The target is Invasion associated locus B.

Target sequence: MKSLNAKAIRTLFALGGAACVAASGAGIAAAQQQQPPQGWFKACTKQEDVDICNVQNVLIAETGQMITGVSLIEVKGKVNRKVFQITVPTGRMVPPGIGMQIDGGQTQKIDYAICLPDRCIAEAQLTDQLVASFKKGSELTLTSVNFQNQPNPIKMPLSGFTAAYDGDPLPQSDIEDRQKKLQDFVNKNNQEFTDKLREAQEKAKKGE

Starting binder sequence: GLSKFEKKMLKILKAVYKTGEEETGLPPDYYAIPVPEVVREEFLKEGGTEESFLKFLDKAIEESPEVKDLVLSYKALQ

Co-folded model of the target and the binder:
Amino acid sequence: MKSLNAKAIRTLFALGGAACVAASGAGIAAAQQQQPPQGWFKACTKQEDVDICNVQNVLIAETGQMITGVSLIEVKGKVNRKVFQITVPTGRMVPPGIGMQIDGGQTQKIDYAICLPDRCIAEAQLTDQLVASFKKGSELTLTSVNFQNQPNPIKMPLSGFTAAYDGDPLPQSDIEDRQKKLQDFVNKNNQEFTDKLREAQEKAKKGE
Amino acid sequence: GLSKFEKKMLKILKAVYKTGEEETGLPPDYYAIPVPEVVREEFLKEGGTEESFLKFLDKAIEESPEVKDLVLSYKALQ
């Protein structure tokens, strides 16, 4: 069943793409319901002999790009594991890992476990101390390092973490609805962003 | 140095880079792919090849420090 555990961990990490997306929302005028689902939430599933819960938050730019995701994953049952994961876009220096600070505190290095074509995933053991620090903190700073050895800090709020971690998981229908809204937001806004990039390109061509 | 075509493409890359940063509030190396891909499309459309595009990116690093982080991040994907 080790292969099922690896697939279960990957499935929860990806959560059908939900782990890839959440964004700071815009106001209601664009509300033509443009804001994606936001904030910390818990999703749980059962696979054969284990229960798998993922408490997560994902930052998506208003233009639709995934910026950073964080997952706290607990597998309970026949196998027991606790995993902490940070996801950033691909194209990062691997040896420095990701620096994690809570409220400007001491930096903890989280090593990368894998880089995929579109994202890199850093991973550590999820400890009670880490959970306690997330419950006490206000802001998480996650710093990846680019190929020029420059820091790329991203801030993620911890507000709502305690409620998500200690509370009930979202119903499956709510998770599916959240995932669809998020995918629709990402698709629309990535297309609009790409169109703006192409427009800038055309203007630069004419300035020759 | 850069050929006339490469100078044109570098100007385009810098303009697209600036727009990406303005729209997102983040330097494009934070998300890597969209800016170089739009420029790559144009580079190929204008008669370039995938190989010559990657060589162009190497020259762009040397010529324009502001795009260096992005180019290096994008090339790590290749």

Nothing here rests on measurement: every structure and every effect on binding is a computed prediction.

## Step 1

Q: What is V16L predicted to do to binding?

A: It weakens predicted binding. In helix 1 of the binder, Leu16 rests against the target's Leu197 and Gln201 just as Val16 does. The larger side chain finds no new partner and may fit less well. The starting sequence remains the working design.

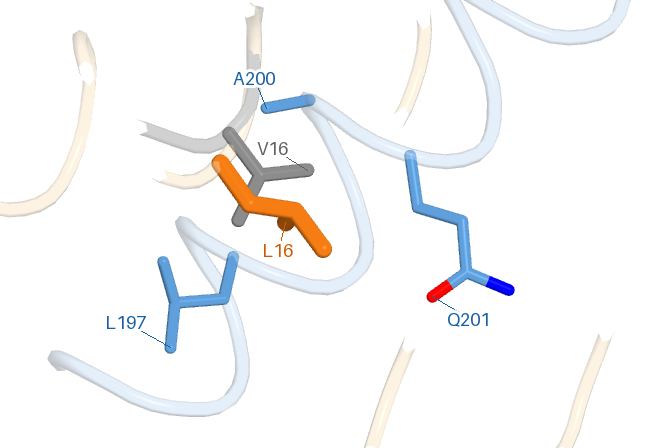
V16L beside target Leu197, Ala200 and Gln201, with the old side chain gray, the new one orange and target residues blue. The close-ups each come from a single predicted structure, whose polar contacts are dashed; the description keeps to bonds found in a majority of the models.

## Step 2

Q: Does Y31L leave the binder's predicted affinity intact?

A: Yes, modelled affinity is about the same. The binder's loop residue Tyr31 lies against target Gln65 and Phe193, whereas leucine only grazes Phe193. The ring seems dispensable, but with no gain the substitution is not kept.

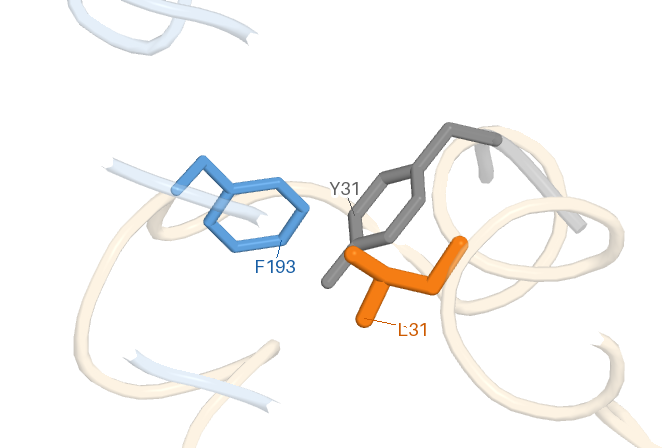
Y31L near target Phe193, with the old binder overlaid on the new pose.

## Step 3

Q: Is my colleague right that D29A/V38K should bind more poorly than the working design?

A: Yes, predicted binding is far weaker. Alanine loses the hydrogen bonds from binder loop residue Asp29 to target Arg92, Asn146 and Asn152. In helix 2, lysine gives up Val38's packing against target Leu197 and Arg198, perhaps repelled by the arginine. Either loss could be responsible, and the pair is dropped.

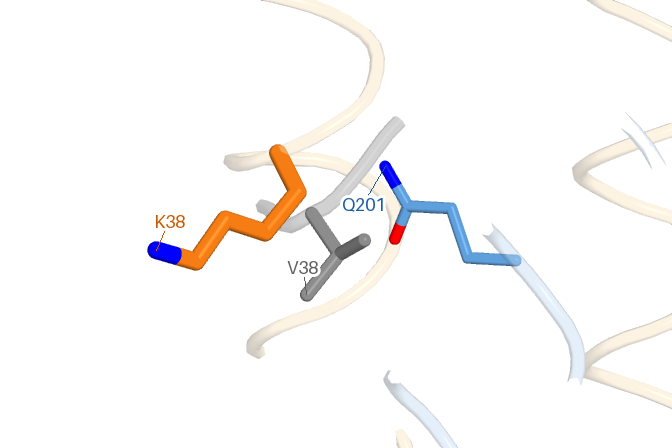
V38K near target Gln201, with the old binder overlaid on the new pose.

## Step 4

Q: Is E23H likely to harm binding?

A: Yes, it is predicted to be harmful. Histidine in helix 1 still touches target Phe193 and Lys196 but loses Glu23's salt bridge to that lysine. The negative charge probably matters, and Glu23 stays.

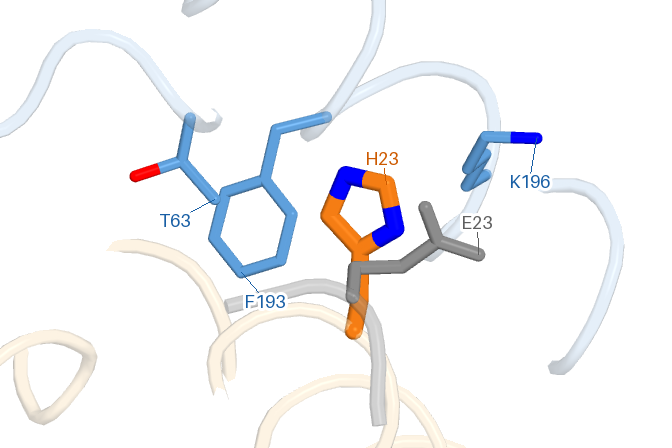
E23H with target Thr63, Phe193 and Lys196.

## Step 5

Q: What does G20R do to modelled binding?

A: It weakens modelled binding greatly. Gly20, in binder helix 1, only brushes target Phe193 and Leu197. Arginine does reach Phe193, but a long, charged side chain probably crowds this hydrophobic spot. It is rejected.

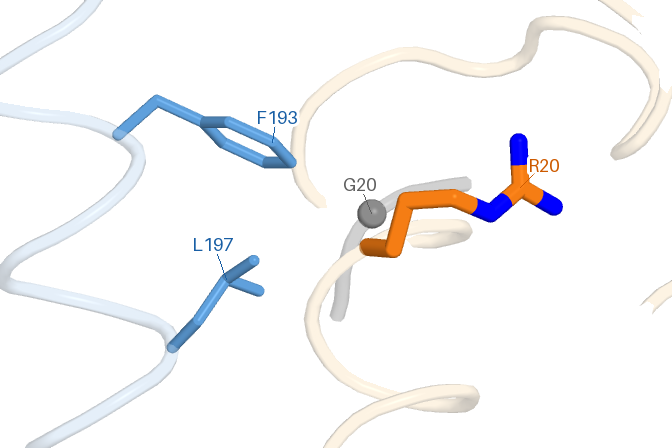
G20R with target Phe193 and Leu197.

## Step 6

Q: Is affinity expected to survive V38W/D69E intact?

A: No, predicted affinity drops. Binder Trp38 keeps target Leu197 and Arg198 and adds Thr194, but the backbone hydrogen bond to Gln201 goes, and binder Pro34 and Val35 lose their packing. In helix 4, Glu69 trades Asp69's hydrogen bonds to target Asn146 and Gln148 for bonds to the backbone of Phe147 and Gln148. Tryptophan's bulk may disturb its neighbours, though the two effects cannot be separated. Neither is kept.

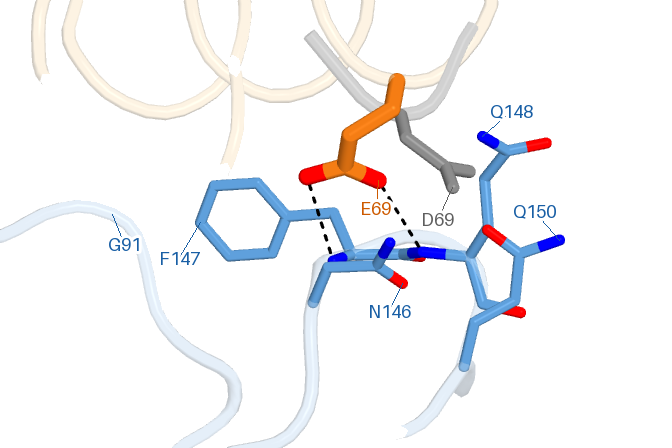
D69E with target Asn146, Phe147 and Gln148.

## Step 7

Q: My colleague expects Y30A/L77Q to bind more poorly than the working design. Do you agree?

A: Yes, the prediction supports your colleague. Binder Tyr30 lies along target Asn152, Pro153 and Ile154 and hydrogen-bonds to Pro153 and Arg92; alanine merely skims Gln65. In helix 4, Gln77 touches target Thr90 as Leu77 does. The missing ring is the likelier cause, though unproven, and both are discarded.

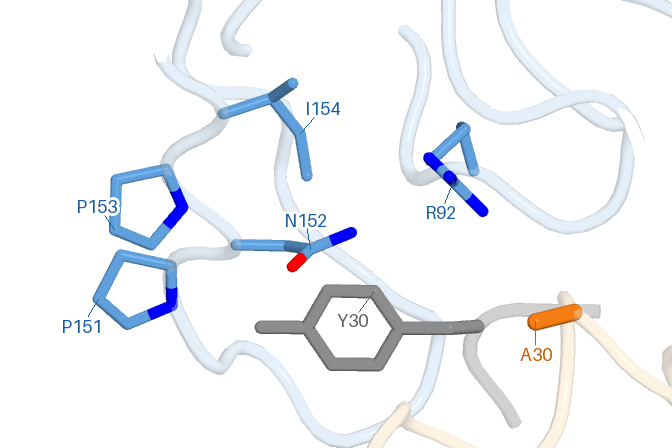
Y30A with target Arg92, Asn152, Pro153 and Ile154.

## Step 8

Q: Is Y30N/E42D likely to be harmful to binding?

A: Yes, computed binding is weaker. Binder Asn30 makes only glancing contact with target Gln65 and Asn152. In helix 2, Asp42 preserves Glu42's salt bridge to target Lys205 and adds a hydrogen bond to Gln201, so suspicion falls on position 30. The working design stands.

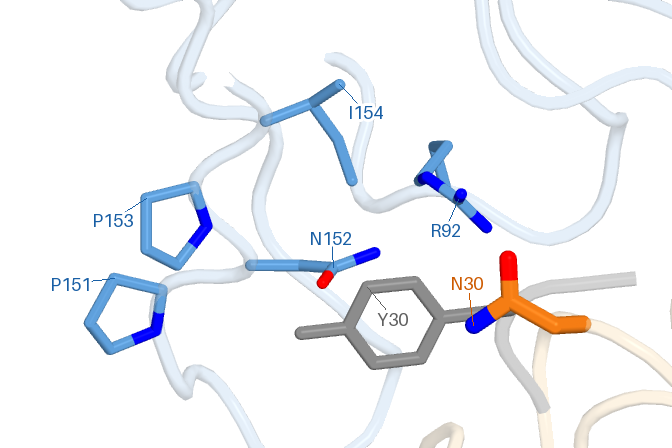
Y30N with target Arg92, Asn152, Pro153 and Ile154.

## Step 9

Q: What is E41N/L72N expected to do to binding?

A: It weakens predicted binding sharply. Neutral Asn41, in binder helix 2, loses Glu41's salt bridge to target Arg198. In helix 4, Leu72 covers target Phe147 and Gln148, while the more polar Asn72 touches only Phe147. Both losses may contribute, and the pair is set aside.

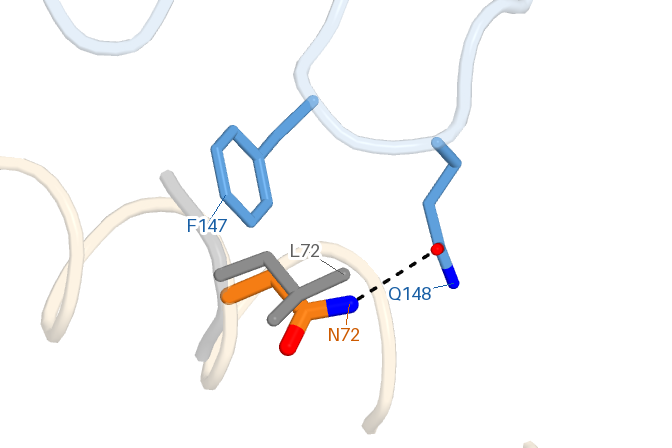
L72N with target Phe147 and Gln148.

## Step 10

Q: Does Y30N alone leave modelled affinity intact?

A: No, modelled affinity falls. Binder Asn30 only grazes target Gln65, Pro89 and Arg92, so step 8's decline does not require E42D. A small polar side chain apparently cannot replace the tyrosine's broad surface, and Tyr30 stays.

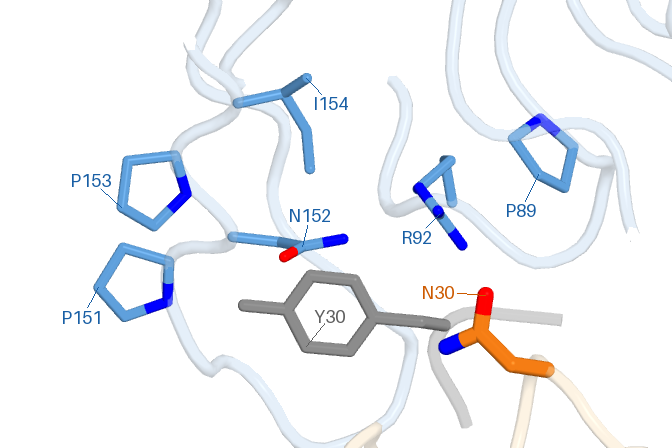
Y30N with target Pro89, Arg92, Asn152 and Ile154.

## Step 11

Q: Is it true, as my colleague thinks, that A15W should bind more poorly than the working design?

A: No, it is predicted to bind more strongly. Ala15, in binder helix 1, scarcely reaches target Ala200 and Ala204. Tryptophan covers both and hydrogen-bonds to Ala200's backbone; these small residues plausibly leave room for its ring. Elsewhere, binder Tyr30 gains contact with target Ile67 and Pro89, and Asp29 forms a salt bridge with target Arg92. This variant becomes the working design.

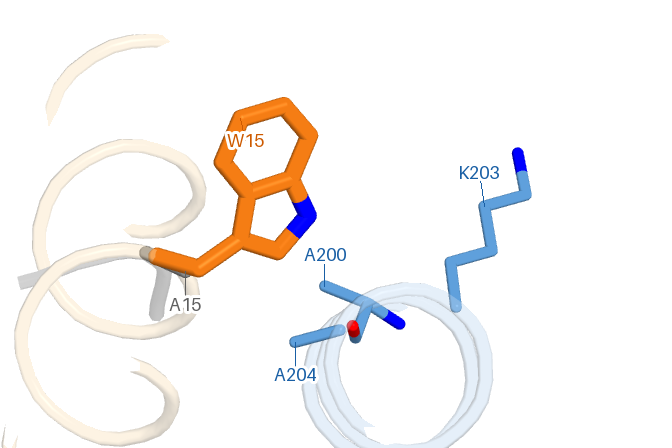
A15W with target Ala200, Lys203 and Ala204.

## Step 12

Q: Is G20A/V38I likely to harm binding?

A: No, it is predicted to help. Binder Ala20 settles against target Phe193, which glycine hardly reaches, and Ile38 retains valine's contacts with target Leu197, Arg198 and Gln201. Each adds one carbon, perhaps tightening the fit, and alanine also suits a helix better than glycine. Neither can be credited alone. Both carry forward, although binder Trp15 loses its hydrogen bond.

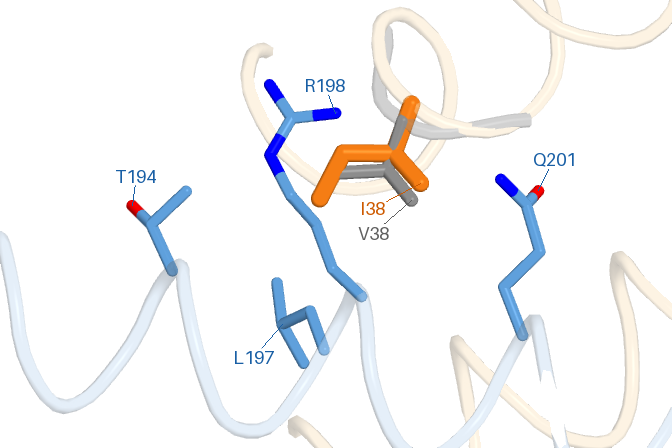
V38I with target Thr194, Leu197, Arg198 and Gln201.

## Step 13

Q: What does W15A/P34K do to computed binding?

A: It strengthens computed binding. Restoring binder Ala15 surrenders the packing against target Ala200 and Ala204. In helix 2, however, Lys34 lies across target Phe193 and Leu197, which Pro34 only brushes, and hydrogen-bonds to Thr194. Lysine's hydrocarbon stem and polar tip may explain the gain, but it is not tested alone. Both substitutions enter the working design.

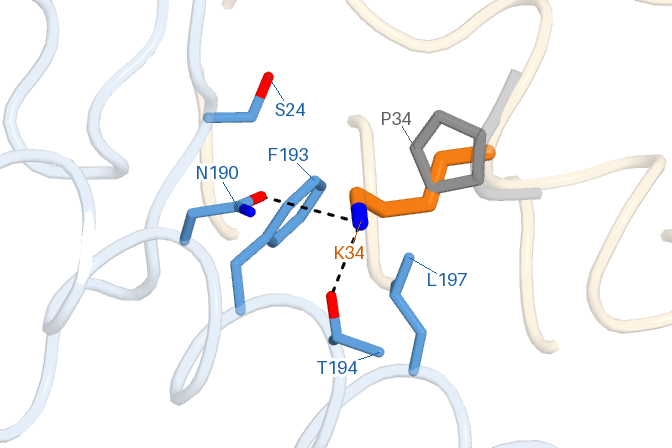
P34K with target Asn190, Phe193, Thr194 and Leu197.

## Step 14

Q: Does A20F leave predicted affinity intact?

A: No, predicted affinity drops steeply. Binder Phe20 adds target Gln65 and Leu197 to alanine's contact with Phe193, but binder Tyr31 loses target Phe193 and Ile38 loses target Arg198. Since arginine also fares badly here, size is the likely problem. Ala20 stays.

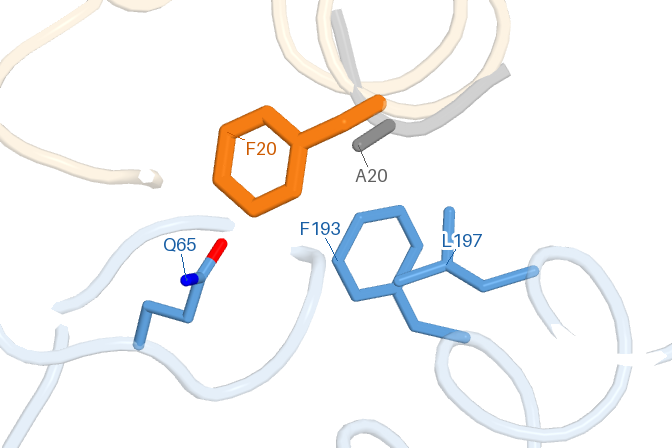
A20F with target Gln65, Phe193 and Leu197.

## Step 15

Q: My colleague predicts that V16M/Y30D binds more poorly than the working design. What is your opinion?

A: Your colleague is right: modelled binding is much weaker. Binder Met16 touches the same target residues as valine, Leu197 and Gln201. Asp30 gains a salt bridge to target Arg92 and a backbone hydrogen bond to Gln65, but forfeits tyrosine's contacts with Ile67, Pro89 and Asn152. Charge may be a poor substitute for the ring, though methionine could share the blame. Neither is kept.

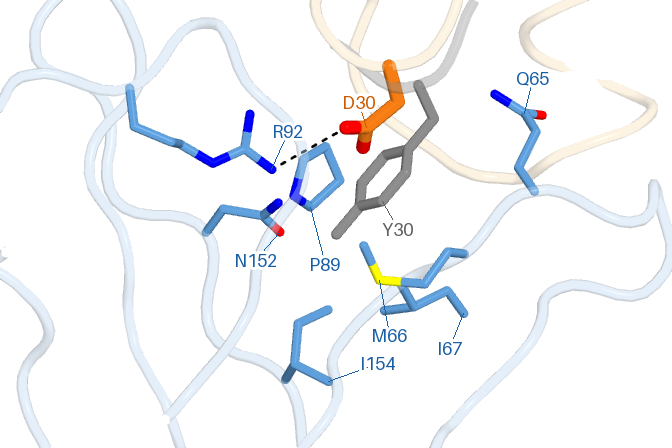
Y30D with target Gln65, Ile67, Pro89, Arg92 and Asn152.

## Step 16

Q: Is E23R/L26Y likely to be harmful to binding?

A: Yes, it is expected to hurt. Binder Arg23 replaces the salt bridge to target Lys196 with a like charge. In the loop, Tyr26 extends leucine's contact with target Ile67 to Ala61 and Ile154, while binder Tyr30 loses its hydrogen bond to Ile67. The charge reversal is a plausible cause, given step 4, but is not isolated. The pair is rejected.

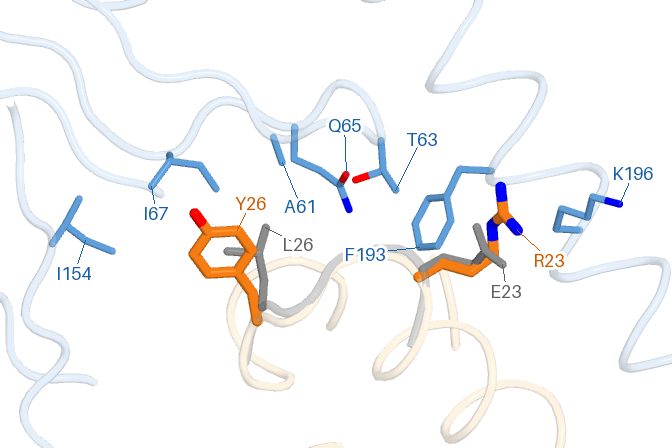
E23R/L26Y with target Ala61, Ile67, Ile154, Phe193 and Lys196.

## Step 17

Q: What is V16M/I38E predicted to do to binding?

A: It weakens predicted binding severely. Binder Met16 again finds no new partner. Glu38 abandons isoleucine's packing against target Leu197 and Arg198 and only skims Gln201. As with lysine, a charge seems ill-suited here, though methionine's share is unknown. The working design is unchanged.

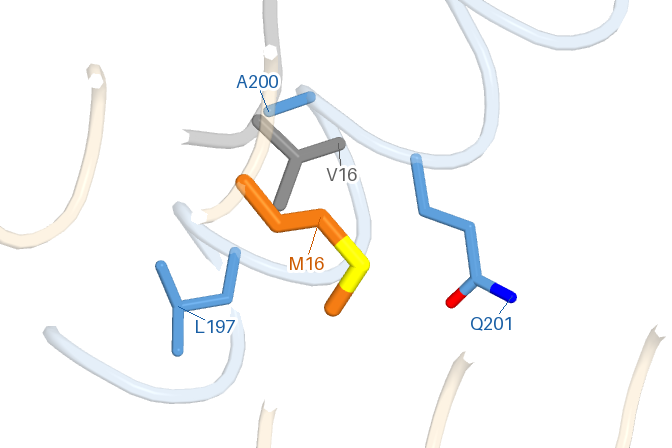
V16M with target Leu197, Ala200 and Gln201.

## The final design

The best design is that of step 13, which differs from the start by G20A/P34K/V38I and is predicted to bind far better.

Final binder sequence: GLSKFEKKMLKILKAVYKTAEEETGLPPDYYAIKVPEIVREEFLKEGGTEESFLKFLDKAIEESPEVKDLVLSYKALQ

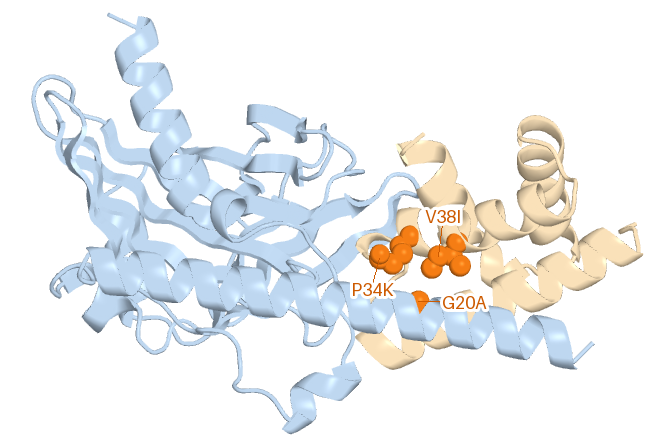
The whole final complex, with the target pale blue, the binder pale orange and side chains that differ from the start as orange spheres.

## What this target wants

The predictions favor close-fitting side chains along the target helix bearing Phe193 and Leu197. On the binder, that means valine at 16, alanine at 20, isoleucine at 38 and lysine at 34, although the last three arrive in paired substitutions. Tryptophan at 15 helps in one setting but is not essential.

Around this patch, they favor acidic binder residues facing the target's positive charges: Glu23 with Lys196, Glu41 with Arg198, Glu42 with Lys205 and Asp29 with Arg92. Of these, only Glu23 is tested alone. The binder loop does best with the aromatic Tyr30 against target Ile67 and Pro89, while position 31 tolerates leucine. Binder helix 4 adds contacts with target Thr90, Phe147, Gln148 and Gln150.

The predictions argue against bulk at binder position 20, longer side chains at 16, small residues at 30 and loss of the acid at 23. Less directly, they disfavor a charge or a large ring at 38.